A phenylalanine, with a second one immediately beside it, gave this site on the bacterial twitching motility protein PilT its character. The pair lay on a helix, in a greasy patch bordered by acidic side chains. The binder was a helical miniprotein of 71 residues. All structures here were computed, and every change in binding was a prediction rather than a measurement.

Target sequence: MILADSSIWIDFFKDTNNEKVDALVEYLSRERVISADLVVTEVLQGFRKDSDFLTAVDIFNSIPCHSVLGKEIALKSAENFRSLRKKGITIRKTADMILPTYCIENNIPLLQNDRDFEMIASELDLILL

Starting binder: SMTAEEYKKIAEELFKEAEELEEKVKELREKAAESPSEELKREISQLAIQAYILKLYARRLLRVAEEMEKQ

In silico complex, binder last:
Amino acid sequence: MILADSSIWIDFFKDTNNEKVDALVEYLSRERVISADLVVTEVLQGFRKDSDFLTAVDIFNSIPCHSVLGKEIALKSAENFRSLRKKGITIRKTADMILPTYCIENNIPLLQNDRDFEMIASELDLILL
Amino acid sequence: SMTAEEYKKIAEELFKEAEELEEKVKELREKAAESPSEELKREISQLAIQAYILKLYARRLLRVAEEMEKQ
Repeated sequence: MILADSSIWIDFFKDTNNEKVDALVEYLSRERVISADLVVTEVLQGFRKDSDFLTAVDIFNSIPCHSVLGKEIALKSAENFRSLRKKGITIRKTADMILPTYCIENNIPLLQNDRDFEMIASELDLILL
Repeated sequence: SMTAEEYKKIAEELFKEAEELEEKVKELREKAAESPSEELKREISQLAIQAYILKLYARRLLRVAEEMEKQ
């Protein structure tokens, strides 16, 4: 099972043609995708047309959804943020540590295209796709 | 090599296949409302995803045809 970051889902729904969207399509076809609740909210809030919103809701309702926060992940996200800062890596917002921390703690590969995730993976056990 | 018209024909076939899957999803959802099961839920999910992917590919082919017609 894999998770995809919001930017990959946004590109998917916008029909952007790139390697990361192609990977998402392949994982979807093989039933290997889970969604993160925070990512679902971030992606869905961006739709302006109700028909596009409802279509996206239907897609997300067709795959398992994981609640990625909670007290345990909140604490571990703060620990990871502090650890990275001590190594000279500063993630702009502490909330941006939630998804990668969930992926680390559950050994779930993250499909992404973001320098911040690359920097996190350079120091922590984040598996990138 | 393919023409713009040939790309459009393939896109139309993919849209038609997607619509057939969407009709089946609608029928299966009605059945699931009467008799829910995990197997039926999984089948509905698989078909819904497949229908969306077919429409995604159809839209890509239409964009290729449009680009060919601009030249």

The binder's second helix made most of the starting interface. Its Ile49, Tyr52, Ile53 and Leu56 covered the target's Phe12, Phe13, Val25, Leu28 and Ile59, while arginines paired with the surrounding acids. This design served as the current lead until another surpassed it.

Trial 1 was p.Ala48Gly + p.Leu56Asn + p.Arg63Met. Ala48 had grazed the target's Asp58, Ile59 and Ser62, Leu56 had rested on its Phe12, and Arg63 had formed a salt bridge and backbone hydrogen bond with its Asp15. The edits were predicted to impair binding severely, and no reliable complex emerged. Glycine destabilizes helices, asparagine suits an aromatic surface poorly and methionine carries no charge, so each could have contributed.

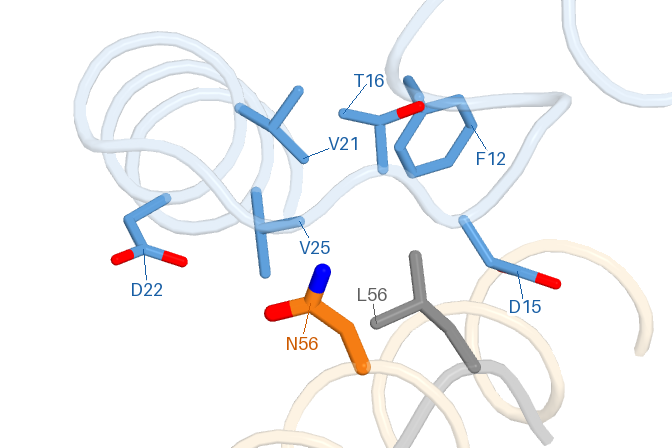
The p.Leu56Asn edit near target Phe12, Asp15 and Val25, with the old side chain gray, the new one orange and the target's residues blue. In every panel, a dashed line is a polar contact in that particular model; the discussion ignores those that don't recur across predictions.

In trial 2, p.Arg42Leu + p.Tyr57Thr + p.Arg60Ser replaced arginines paired with the target's Glu31 and Asp22, and a tyrosine that brushed its Val25. Predicted binding fell sharply. The binder could not be placed reliably, perhaps because it had given up positive charge facing an acidic rim.

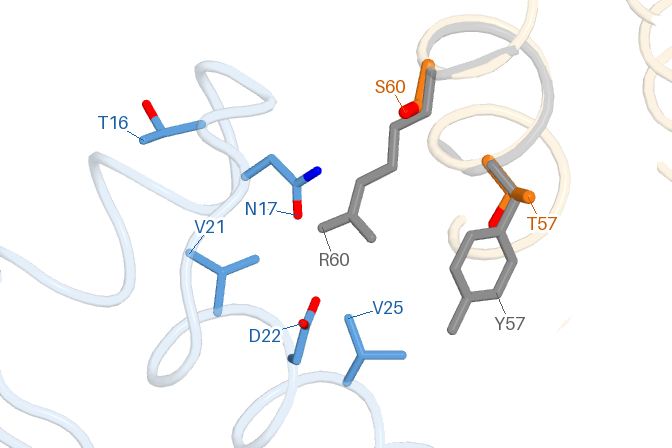
The p.Arg60Ser and p.Tyr57Thr edits, overlaid on the earlier pose, near target Asp22 and Val25.

Trial 3 introduced p.Arg29Lys + p.Ser45Tyr + p.Gln46Asn. Arg29, on the first helix, had paired with the target's Asp58, Ser45 had touched its Ser62, and Gln46 had hydrogen-bonded to its Glu31. A large impairment of binding was predicted, with no trustworthy arrangement of the chains. A tyrosine ring may have been too bulky where serine had sat.

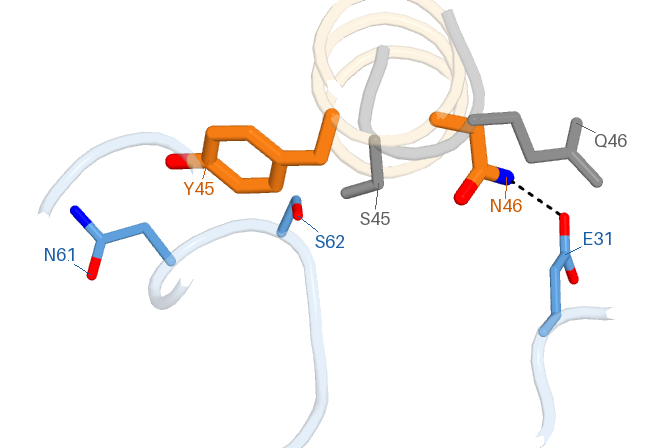
The p.Ser45Tyr and p.Gln46Asn edits near target Glu31, Asn61 and Ser62.

Trial 4, p.Arg42Tyr + p.Ala48Thr + p.Leu56Thr, altered the partner of the target's Glu31, the alanine skimming its Asp58 and Ile59, and the leucine on its Phe12. This was predicted to impair binding. Thr48 met the target's Asp58 and Ile59 and Thr56 its Val25, but Tyr42 found no lasting partner and Gln46 also let go of target Glu31. Threonine's branched side chain is a poor helix former, which may have added to the cost.

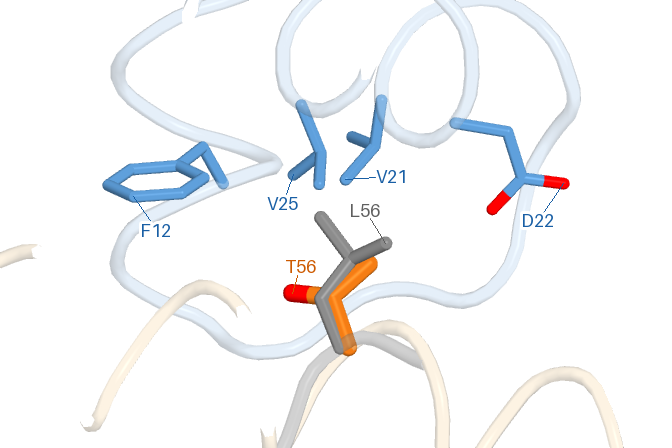
The p.Leu56Thr edit near target Phe12 and Val25, with the old binder overlaid on the new pose.

Trial 5 paired p.Leu56Ile + p.Arg59Glu, at residues that had touched the target's Phe12 and formed a salt bridge with its Asp15, respectively. Binding was predicted to suffer badly, and the complex was left undefined. The charge reversal was the likelier cause, since glutamate would repel the aspartate that arginine had attracted.

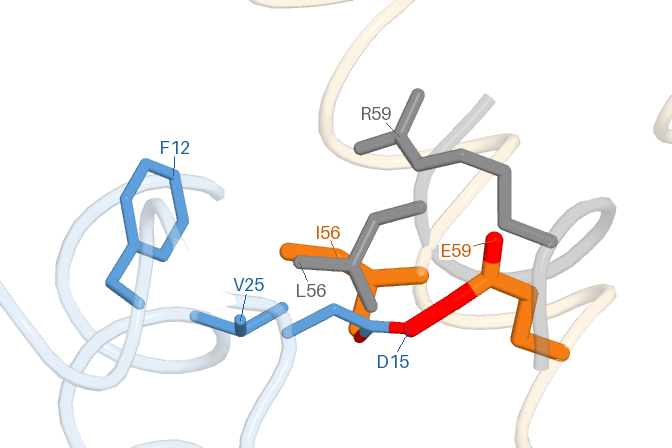
The p.Leu56Ile and p.Arg59Glu edits near target Phe12 and Asp15.

Trial 6 made p.Ala48Ser + p.Ile49Ser + p.Leu56Thr. Ile49 had lain against the target's Leu28, Ile59 and Ser62, with Ala48 lightly touching nearby and Leu56 on target Phe12. The prediction was impaired binding. Ser48 only grazed the target's Asp58, Thr56 stayed on its Phe12, and Ser49 kept its Ile59 and hydrogen-bonded to its Ser62 but no longer reached its Leu28. That bond probably could not repay the lost hydrophobic cover.

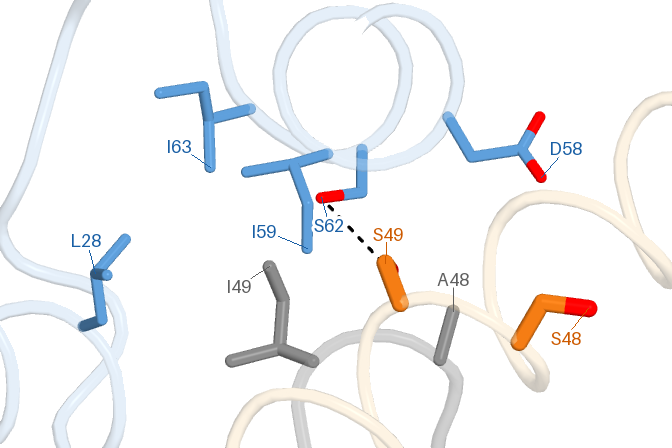
The p.Ile49Ser and p.Ala48Ser edits near target Leu28, Ile59 and Ser62.

In trial 7, p.Arg42Asn + p.Ile53Arg + p.Arg63Gln changed the partners of the target's Glu31, Val25 and Asp15, in that order. The set was predicted to impair binding greatly and gave no dependable model. Removing salt-bridging groups while putting a charge against a greasy valine plausibly hurt both rim and center.

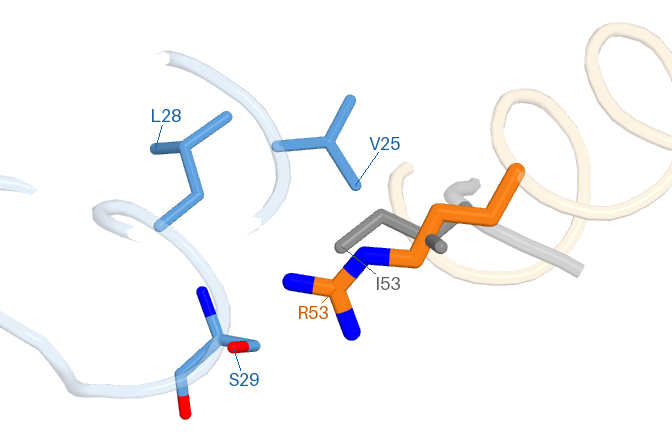
The p.Ile53Arg edit near target Val25, Leu28 and Ser29.

Trial 8 was p.Ile49Leu + p.Leu56Ala, replacing the isoleucine on the target's Leu28, Ile59 and Ser62 and the leucine on its Phe12. It was predicted to improve binding and became the current lead. Leu49 kept the same partners, while Ala56 touched the target's Val25. Binder Ile44 and Ser45 gained contact with target Asp58, although Gln46 lost target Glu31. Both new residues favor helices, and the small alanine may have let the helix settle differently, but neither edit was tested alone.

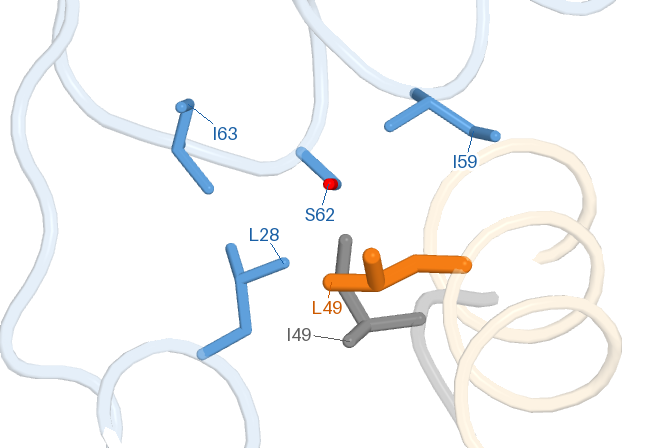
The p.Ile49Leu edit near target Leu28, Ile59 and Ser62.

Trial 9 applied p.Ala56Leu + p.Arg59Asn to that design. Ala56 had touched the target's Val25, and Arg59 had held its Asp15 through a salt bridge and a backbone hydrogen bond. Predicted binding was impaired. Leu56 met the target's Phe12 and Asp15, Asn59 scarcely reached that aspartate, and Ile44 and Ser45 lost their new links to target Asp58. The larger leucine may have undone the helix's seating.

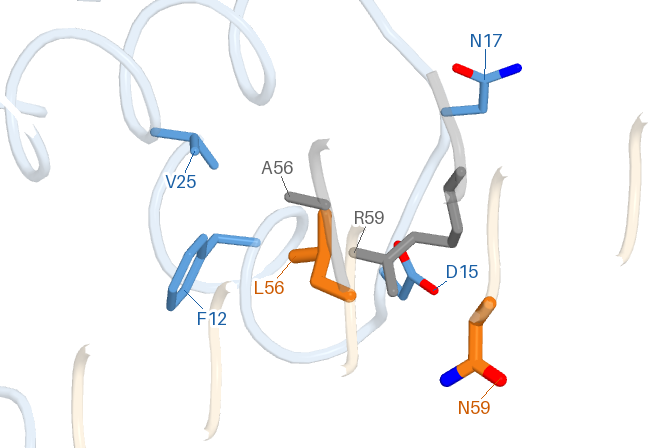
The p.Ala56Leu and p.Arg59Asn edits near target Phe12, Asp15 and Val25.

Trial 10 combined p.Ala56Leu + p.Tyr57Arg. Both old residues had touched the target's Val25, and Tyr57 had also met its Glu26 and hydrogen-bonded to its Ser29. The pair was predicted to impair binding. Leu56 spanned the target's Phe12 and Val25, but Arg57 only skimmed the tyrosine's former partners, suggesting that a flexible chain covered this surface less well than a ring.

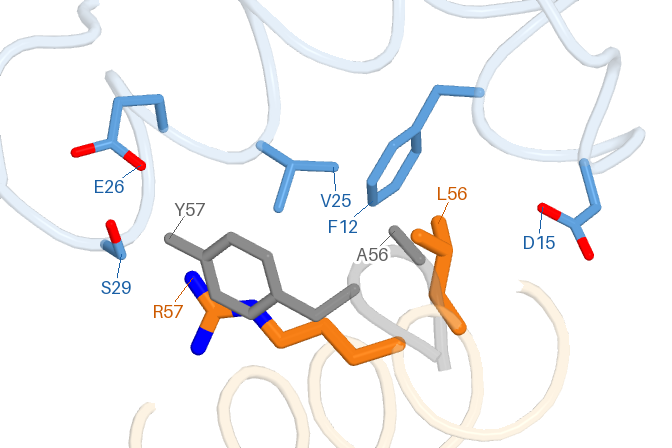
The p.Tyr57Arg and p.Ala56Leu edits near target Phe12, Val25, Glu26 and Ser29.

Trial 11 was p.Ser45Ala + p.Ala56Leu + p.Arg60Lys. Ser45 had hydrogen-bonded to the backbone of the target's Asp58 and touched its Asn61 and Ser62, Ala56 had met its Val25, and Arg60 had paired with its Asp22 and Glu26. Weaker binding was predicted. Ala45 lost the hydrogen bond, Lys60 kept only target Asp22, and Leu56 lay on target Phe12 and Asp15. Binder Leu49 and Ile53 both left target Leu28, possibly another sign of a displaced helix.

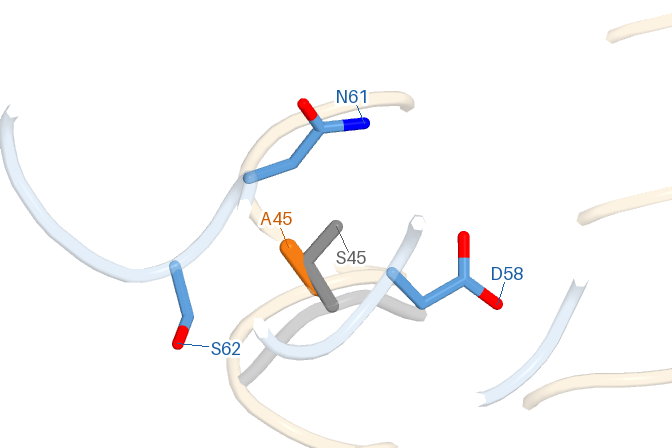
The p.Ser45Ala edit near target Asp58, Asn61 and Ser62.

Trial 12 brought together p.Ser45Ala + p.Arg59Asn + p.Arg60Lys, at residues that had engaged the target's Asp58 backbone, its Asp15, and its Asp22 and Glu26, respectively. The combination was predicted to improve binding and was carried forward as the current lead. Ala45 touched the target's Asp58, Lys60 its Asp22, and Leu49 now reached its Phe12. Asn59 hydrogen-bonded to the backbone of target Asp15 and also to target Asn17, a fit to that loop that may have outweighed the lost salt bridges. All three edits had appeared in losing designs containing Leu56, which suggested that they worked better alongside Ala56.

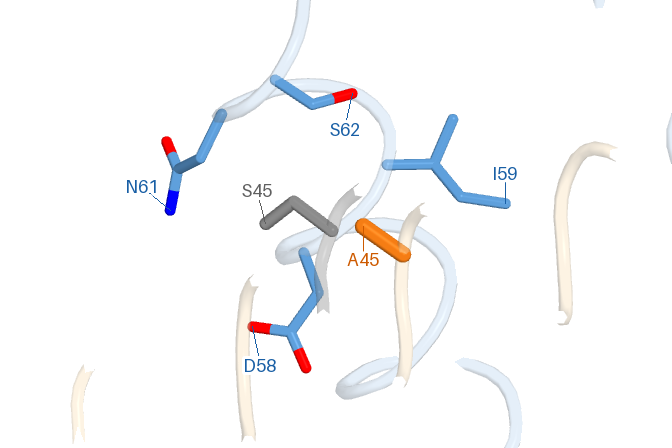
The p.Ser45Ala edit near target Asp58, Ile59 and Ser62.

Trial 13 made p.Glu5Gln + p.Tyr52Phe + p.Ala56Leu. Glu5 had had no regular partner, Tyr52 had lain against the target's Phe12, Phe13, Asp15 and Ile59, and Ala56 against its Val25. Predicted binding was essentially unchanged, so the current lead stayed. The binder shifted, Gln5 remained free, Phe52 kept the hydrophobic partners, and Leu56 met target Phe12 and Asp15. Evidently neither the leucine nor the missing hydroxyl was costly in every setting.

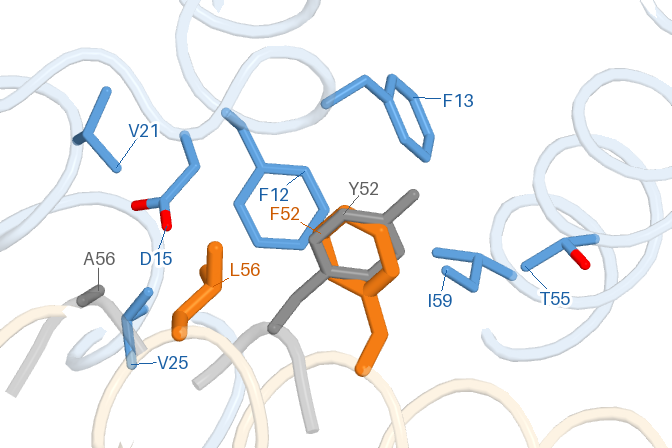
The p.Tyr52Phe and p.Ala56Leu edits near target Phe12, Phe13, Val25 and Ile59.

In trial 14, p.Arg29Lys + p.Tyr52Phe + p.Tyr57Arg replaced the central tyrosine, an arginine now touching the target's Ser51 and hydrogen-bonded to its Thr55, and the tyrosine on its Val25 and Ser29. These were predicted to impair binding. Phe52 stayed on the aromatic pair, and Lys29 and Arg57 formed salt bridges with target Asp58 and Glu26. Such exposed ion pairs compete with water and perhaps could not replace the ring on target Val25.

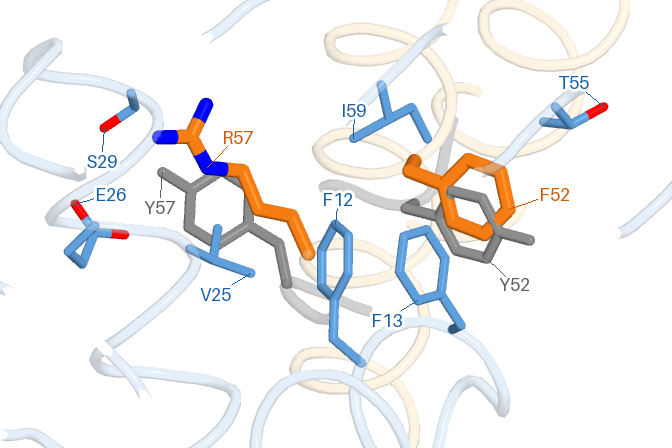
The p.Tyr52Phe and p.Tyr57Arg edits near target Phe12, Phe13, Val25 and Glu26.

Trial 15 was p.Ala32Asn + p.Lys41Leu + p.Ala56Leu. Ala32 had made no lasting contact, Lys41 had leaned on the target's Asp58, and Ala56 on its Val25. Impaired binding was the prediction. The binder moved, Asn32 and Leu41 had no partners, and Leu56 again met target Phe12 and Asp15. Losing a positive side chain beside an aspartate may have added to the effect of the shift.

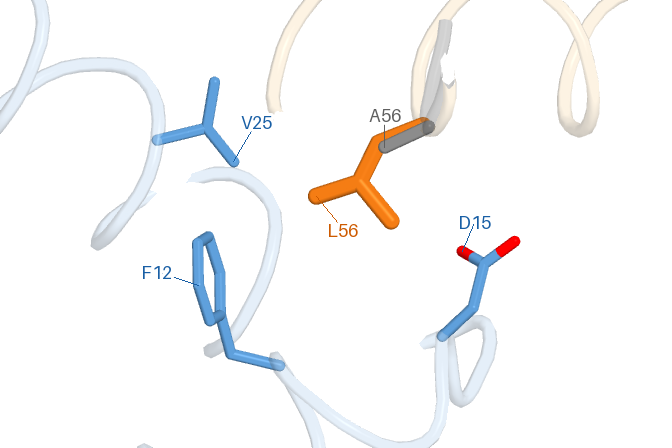
The p.Ala56Leu edit near target Phe12, Asp15 and Val25, with the old binder overlaid on the new pose.

Trial 16 introduced p.Ala48Val + p.Tyr52Phe + p.Tyr57Asp, where the old residues had touched the target's Ile59, its aromatic pair, and its Val25 and Ser29. It was predicted to impair binding severely. Val48 met the target's Asp58 and Ile59 and Phe52 held its place, but Asp57 hardly reached target Val25. A short acid near the target's Glu26 was probably a poor match, and valine may have strained the helix.

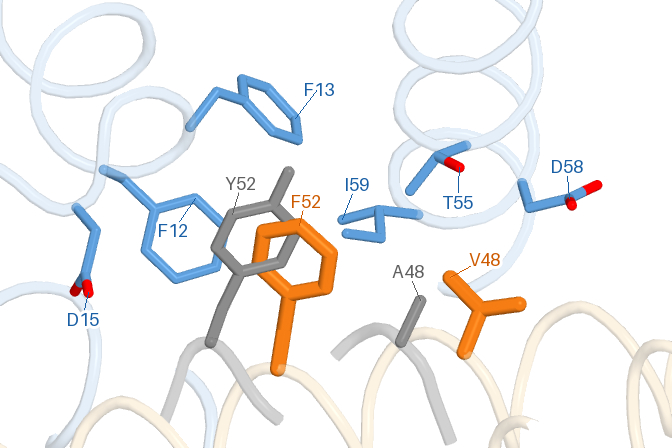
The p.Tyr52Phe and p.Ala48Val edits near target Phe12, Phe13, Asp58 and Ile59.

Trial 17, p.Arg29Lys + p.Ala33Pro, changed the partner of the target's Ser51 and Thr55 and an alanine with no regular contact. Binding was predicted to weaken. Lys29 hydrogen-bonded to both target residues and Pro33 stayed clear, while Lys41 lost target Asp58 and Arg63 lost target Asn18. The local contacts did not explain the result, though proline may have disturbed the first helix.

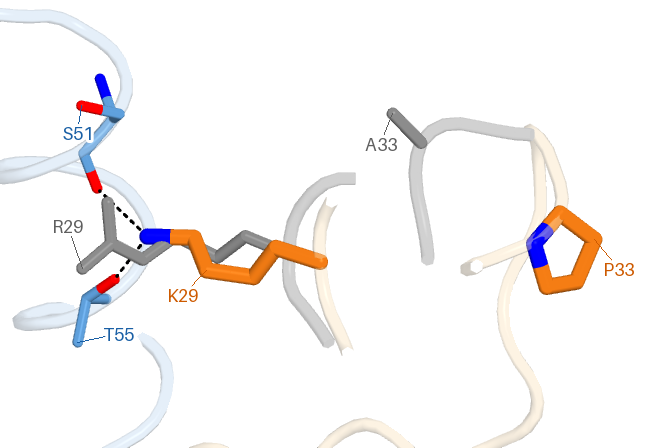
The p.Arg29Lys and p.Ala33Pro edits, with target Ser51 and Thr55.

Trial 18 made p.Tyr52Phe + p.Tyr57Arg + p.Val64Ile, altering the tyrosine on the target's aromatic pair, the tyrosine on its Val25 and Ser29, and a valine without a partner. This was predicted to impair binding. Phe52 kept its hydrophobic contacts and Ile64 stayed free. Arg57 bonded to target Glu26 and Ser29, but both it and Ala56 left target Val25, again pointing to the value of covering that valine.

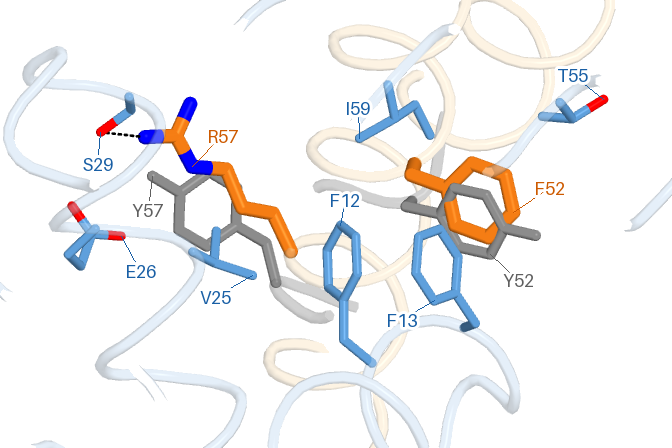
The p.Tyr52Phe and p.Tyr57Arg edits near target Phe12, Val25, Glu26 and Ser29.

Trial 19 was p.Arg29Lys + p.Tyr52His + p.Lys55Tyr. Arg29 had hydrogen-bonded to the target's Thr55, Tyr52 had covered its Phe12, Phe13 and Ile59, and Lys55 had formed a salt bridge with its Asp15. Predicted binding dropped steeply, and no convincing complex formed. Histidine was probably too polar for the aromatic patch, and tyrosine could not replace lysine's charge.

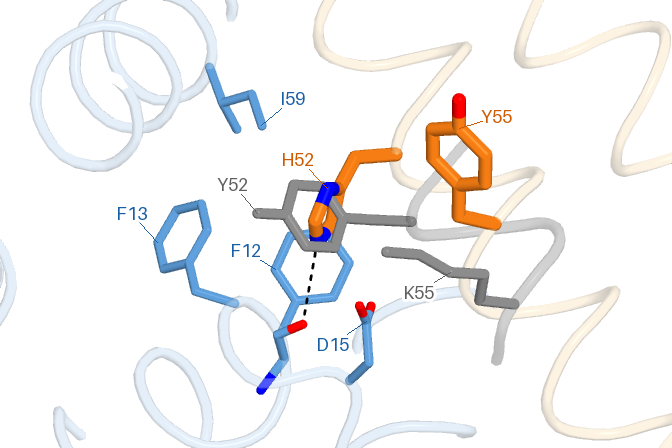
The p.Tyr52His and p.Lys55Tyr edits near target Phe12, Phe13, Asp15 and Ile59.

The best design overall was that of trial 12, carrying p.Ser45Ala + p.Ile49Leu + p.Leu56Ala + p.Arg59Asn + p.Arg60Lys. It was predicted to bind far better than the start, through a confidently modelled interface.

Final binder: SMTAEEYKKIAEELFKEAEELEEKVKELREKAAESPSEELKREIAQLALQAYILKAYANKLLRVAEEMEKQ

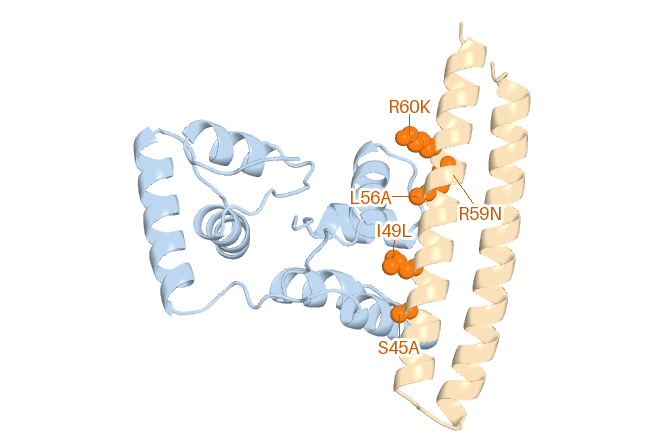
The whole final complex, with the target pale blue, the binder pale orange and the side chains that differ from the start as orange spheres.

The predictions favored a hydrophobic center, with binder Leu49 and an aromatic ring at position 52 against the target's Phe12, Phe13 and Ile59, and binder Ile53, Ala56 and Tyr57 over its Val25. Small residues at binder positions 45, 48 and 56 generally suited the fit. At the rim, the favored design set Lys41 by target Asp58, Lys55 by target Asp15, Lys60 and Arg63 by target Asp22, and Arg29 by target Thr55, while Asn59 hydrogen-bonded to the target's loop.

Since edits always came in groups, the warnings were inferences. The predictions disfavored polar residues in the greasy center, acids facing the acidic rim, helix-disrupting residues, and giving up Tyr57, even in exchange for a salt bridge.